User: The target is the ribosomal silencing factor RsfS from a Bacillota bacterium: MENSAQRGAKVAARAADWRKAEDVLILKMPEIMADTEYFVICSAPTDVQVRAIVNSITGAMADEGFEILRHEGRGTTNWVLLDYGNVVVHVFLEEDRRYYDLERLWADAERIAWA
The starting antibody Fv, numbered sequentially along each chain, is: VH: QVQLQQSGPGLVKPSGTLSLTCAVSGASISGGSVWSWVRQSPGRGLEWIGGIVLNKFPSYSPSLKSRVTMSVDQPKNQFSLHLTSVTAADTAVYYCARHERTNSYWGQGTLVTVSS VL: DIQLTQSPSSLSVSVGDRVTITCRASQAFINLYAWYQQKPGKAPKLLLYAASNRQSGVPSRFSGSGSGTDFTLTISSLQPEDFATYYCQHKKMRSFFGGGTKVEIK

This is the structural model for those sequences.
């Protein structure tokens, strides 16, 4: 069953993929995460590509009626966080994705197909 | 420029709780980084205590896990360390730090002495 | 968790000497190693990240190399300001330090 949060996560993932983001993942977050149901995680090898991906995601999410609540890392490319409440999008520079290894915290989380 | 300013008492009684706060300026604590506490006993090396990411996902040193908590106060742009049941072995200089892949930012250090 | 064994624990050296400090990890990981310099009463200062990249403002006499489990910090010609303690670190969310190497004047 796809609810509004899962639809939003897929909109973000497809927008990232359209801009050639690498290793696009949707993780279903455990219930202990309170208000956040999905993480969308992706990366790119250059700062120009990271910015393009962020712009594609924010544009596509706005077009689909999802209100952004927080935009952390504005003006940087290392780790950009786009918070839509029940969906949180992480766009990394490739090297910073490996450094933070955010996915390891939820290695057992369900990965949602989005293609 | 990013600055980390520590505060908290420098003297704690045995079996008490060590509490320190790190105030962050020049960057948002809710941004992507690892916010950590590190300590250094006199004449000894650096010991990682724990780190917190995304304001609410702490990871603690296995040796301290049962006695340590870290928290973030996002409105105040601060993060804190609490270490319970302290003994003389917990006497050290405590540092808060922000870690990134290419940078590391450190507080000024606070000597905490555990003494009866 | 990754344990780091740093050697030697101390060095007694002269200005101009070549200094080599080794850090050995308990498990092989990708190059997320950092090296720090610490002088008495000061917080540690980042010298190298990702094993071999110098932080801004770090002199070129500091270099790093290694892969897998064995990582090395080299000071090609020791200067008076380089007498300090050096630490390796594996920089990830759970990050641990080596035991330190004190570099002191002979």

Reply: All structures here, and all verdicts on whether binding rises, falls or holds, come from computation rather than measurement.

User: The first step pairs VH L54V with VH R101M. In CDR-H2, L54 rests against target F39, W79, H90 and L102. In CDR-H3, R101 lies along target Y99 and forms salt bridges with E95 and D96. What happens?

Reply: Computed binding goes down sharply, and no reliable pose emerges. The pair shortens a hydrophobic side chain and removes a positive charge, so either could be responsible.

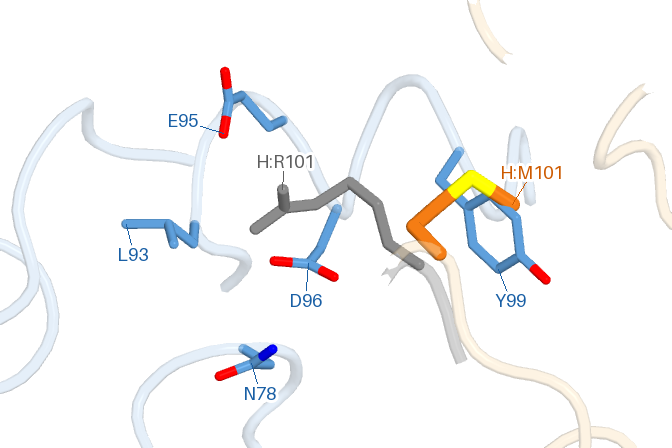
VH R101M laid onto the earlier pose near target E95, D96 and Y99, with the old side chain gray, the new one orange and target residues blue. Throughout, dashed lines are the polar contacts of just the one model drawn; only those that persist from model to model count as bonds in the text.

User: What about VH S30T with VH R101I? S30, in CDR-H1, hydrogen-bonds to target E72, and R101 has its two salt bridges.

Reply: This is a far poorer predicted binder, with an uncertain placement. Threonine keeps a hydroxyl while isoleucine cannot pair with acids, so R101I is the likelier cause, though it isn't isolated.

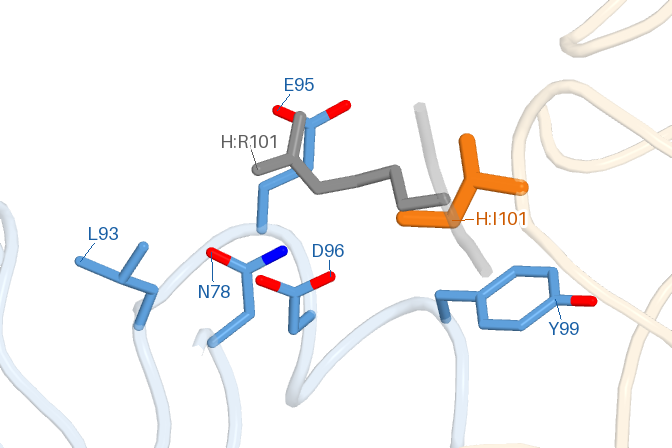
VH R101I near target E95, D96 and Y99.

User: And VH L54V alone, within that cluster around target F39 and W79?

Reply: It is predicted to impair binding severely, leaving no trustworthy pose. Valine is shorter and branches nearer the backbone, so it probably cannot fill the hydrophobic space that leucine reaches.

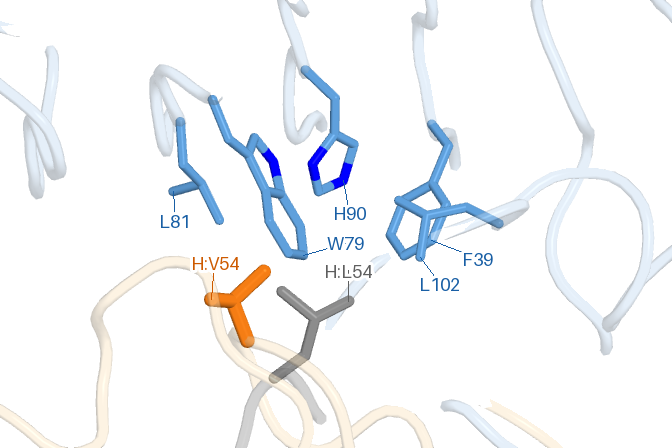
VH L54V among target F39, W79, H90 and L102.

User: Next is VH R101P, replacing the partner of target E95 and D96.

Reply: By the score it is far inferior, and the complex is uncertain. Proline lacks arginine's charge and reach, and may also distort the loop.

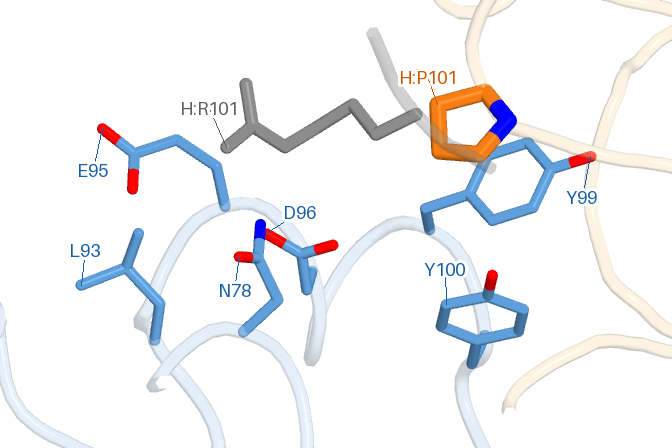
VH R101P near target E95, D96 and Y99.

User: How do VH G31R and VH G32K fare together? In CDR-H1, G31 grazes target E72, and G32 brushes W79 and Y100.

Reply: They are expected to reduce affinity greatly, with no dependable pose. Two long side chains may crowd a close approach, or the loop may need glycine's flexibility.

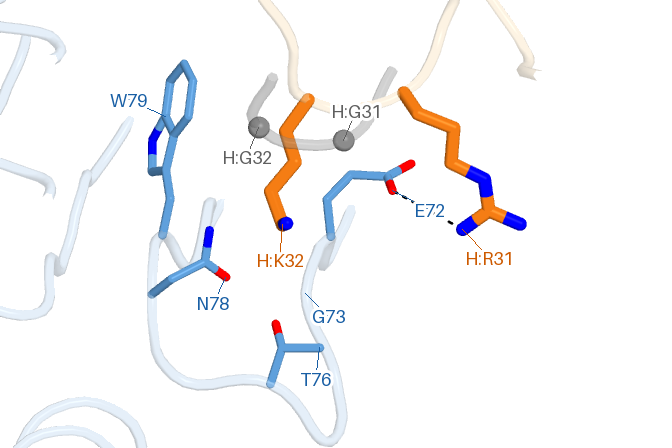
VH G31R and G32K near target E72, N78 and W79.

User: What does VH R101G do to the contact with target E95, D96 and Y99?

Reply: Computed binding falls steeply, and the docking is unreliable. Since both rigid proline and flexible glycine do badly, the missing arginine side chain is the likely common cause. The starting sequence is still the working design.

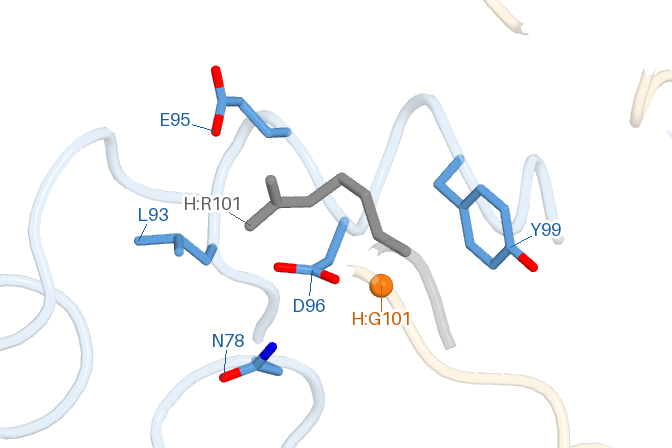
VH R101G laid onto the earlier pose near target E95, D96 and Y99.

User: Now take VH S33A with VL K92Q. S33 only skims target W79 and Y100. K92, in CDR-L3, forms a salt bridge with target D101 and sits near the like-charged R104.

Reply: The pair is predicted to improve binding, and both mutations enter the working design. VH A33 remains marginal, while VL Q92 hydrogen-bonds to the backbone of target R98 and leans on Y99. Those contacts and relief from repulsion may outweigh the lost salt bridge, but neither mutation is tested alone.

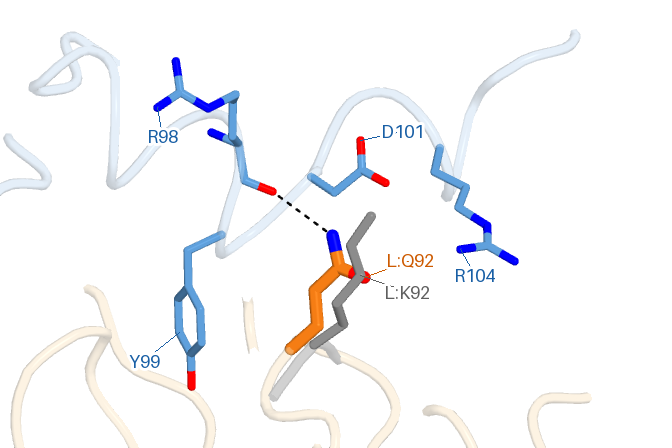
VL K92Q near target R98, Y99, D101 and R104.

User: What follows from VH S30Y, at the serine that hydrogen-bonds to target E72?

Reply: Computed binding goes up, so it is kept. The tyrosine lies across target R70, E72, L81 and D83 and hydrogen-bonds to D83. Covering more of this strand surface apparently outweighs losing serine's bond and the packing of VL Q92 on target Y99.

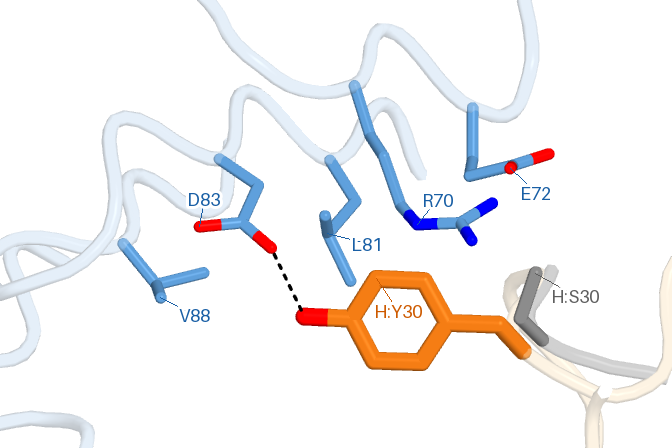
VH S30Y beside target R70, E72, L81 and D83.

User: Consider VH G32E with VL Q92H. G32 now makes a backbone hydrogen bond to target Y100, and Q92 bonds to the backbone of target R98.

Reply: The result is a much poorer predicted binder without a credible pose. Glutamate may crowd the site or be repelled by target E72, and histidine may miss glutamine's bond. Their effects cannot be separated.

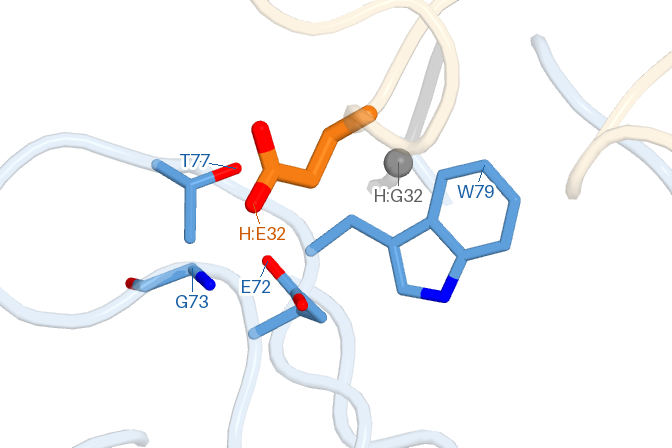
VH G32E near target E72, T77 and W79.

User: And VH Y30L, where tyrosine spans target R70, E72, L81 and D83?

Reply: That is expected to reduce affinity, so tyrosine stays. Leucine still meets R70 and E72 but loses L81 and D83, suggesting that tyrosine's length and hydroxyl matter.

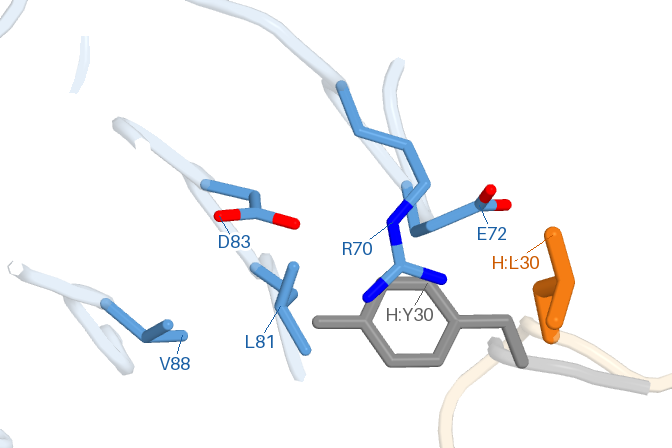
VH Y30L beside target R70, E72, L81 and D83.

User: The next step combines VL L32F and VL M93R. L32, in CDR-L1, contacts target Y99, and M93, in CDR-L3, contacts target L105.

Reply: It is superior by the score, and both mutations carry forward. F32 covers target R98 as well as Y99. R93 keeps L105, lies against target Y100 and hydrogen-bonds to the backbone of Y100 and D101. VL Q92 also regains its packing on target Y99. A broader ring and a long hydrogen-bond donor could each contribute.

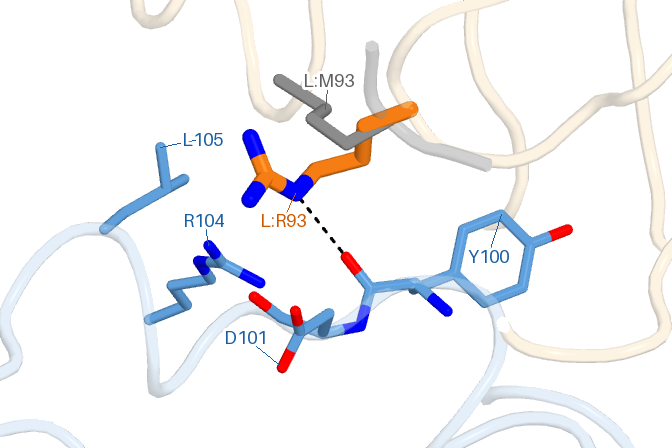
VL M93R near target Y100, D101, R104 and L105.

User: What about VH F57Y with VL R93Y? F57, in CDR-H2, sits against target M33 and W106, and R93 has those backbone bonds.

Reply: Computed binding goes down. VH Y57 keeps both neighbors and VH V53 gains contact with target W79, but VL Y93 only grazes target Y99, Y100 and L105. Losing arginine's hydrogen bonds is the likelier explanation, though the added hydroxyl on VH Y57 could also cost something.

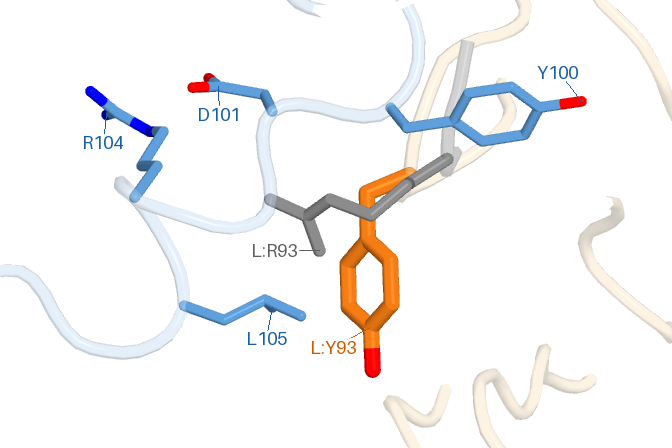
VL R93Y near target Y100, D101, R104 and L105.

User: Suppose VL R93Y, at that same backbone-bonding arginine, comes with VH R101M. R101 currently touches target E95, D96 and Y99, with a salt bridge to D96.

Reply: This is predicted to impair binding heavily. VH M101 keeps target E95 and Y99 but loses D96. VL Y93 rests on target R104 and L105 without the backbone bonds, and VL Q92 loses a bond to the backbone of target Y99. VH V53 again meets target W79. The drop exceeds the previous step's, consistent with the salt bridge mattering.

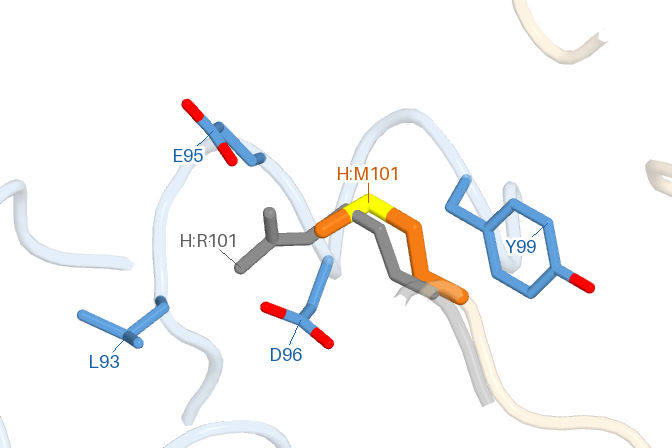
VH R101M near target E95, D96 and Y99.

User: How about VH H99G? This CDR-H3 histidine has only slight contact with target Y99 and Y100.

Reply: It is far inferior by the score, with no convincing pose. The contacts don't explain that, but histidine may support the loop's shape.

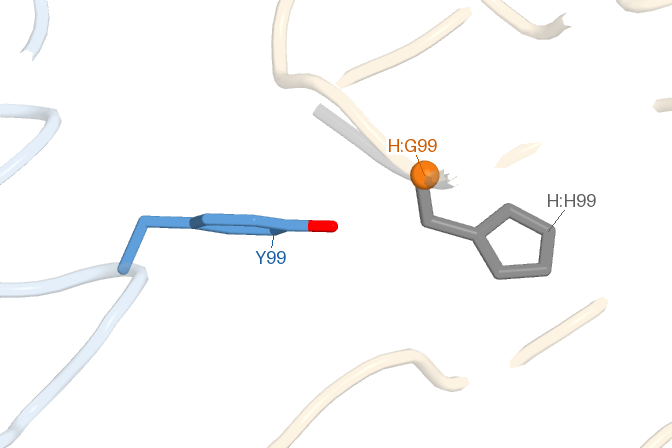
VH H99G laid onto the earlier pose near target Y99.

User: And VH H99L, at that lightly touching histidine, with VL F32W, whose ring lies on target R98 and Y99?

Reply: The pair is expected to reduce affinity, so neither is kept. VL W32 retains both contacts and hydrogen-bonds to target E95, while VH L99 just brushes target Y100. Despite gains elsewhere, VH Y30 loses its packing on target R70 and D83, and VH E100 loses its backbone bond to target Y99. Either mutation might shift the fit.

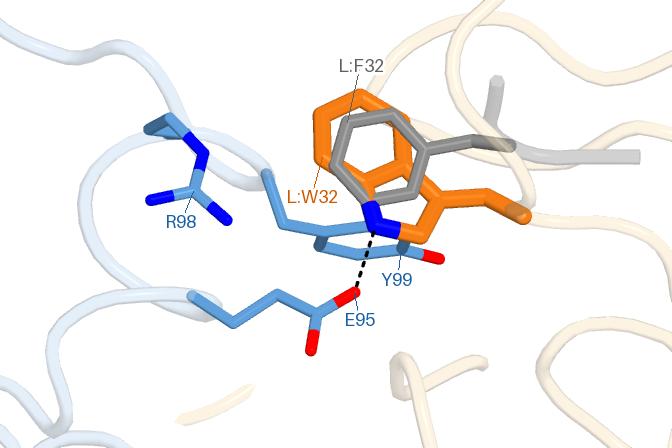
VL F32W near target E95, R98 and Y99.

User: Which design is best overall, and what does this target want?

Reply: The working design carries VH S30Y and S33A with VL L32F, K92Q and M93R. It is a far better predicted binder than the start, with a confidently modelled interface: VH: QVQLQQSGPGLVKPSGTLSLTCAVSGASIYGGAVWSWVRQSPGRGLEWIGGIVLNKFPSYSPSLKSRVTMSVDQPKNQFSLHLTSVTAADTAVYYCARHERTNSYWGQGTLVTVSS VL: DIQLTQSPSSLSVSVGDRVTITCRASQAFINFYAWYQQKPGKAPKLLLYAASNRQSGVPSRFSGSGSGTDFTLTISSLQPEDFATYYCQHKQRRSFFGGGTKVEIK

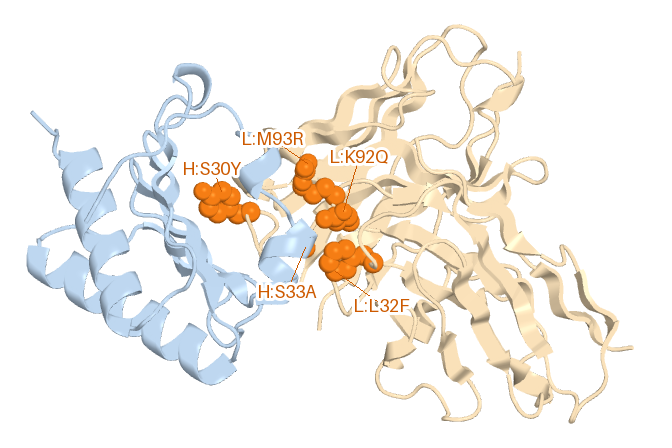
The final complex, with the target pale blue, the binder pale orange and side chains that differ from the start as orange spheres.

The predictions favor arginine at VH 101, facing the acidic helix residues E95 and D96 of the target, and leucine at VH 54, against target F39, W79, H90 and L102. Tyrosine at VH 30 suits the target strands around L81 and D83, while phenylalanine at VH 57 covers target M33 and W106.

Along target R98 through D101, they favor ring packing and hydrogen bonds to the backbone, supplied by VL F32, Q92 and R93, although those three arrive only in paired mutations.

They argue against neutral replacements for VH R101, shortening VH L54 or Y30, and removing the side chain of VH H99. With less certainty, they also disfavor large charged residues at VH G31 and G32, and tyrosine at VL 93.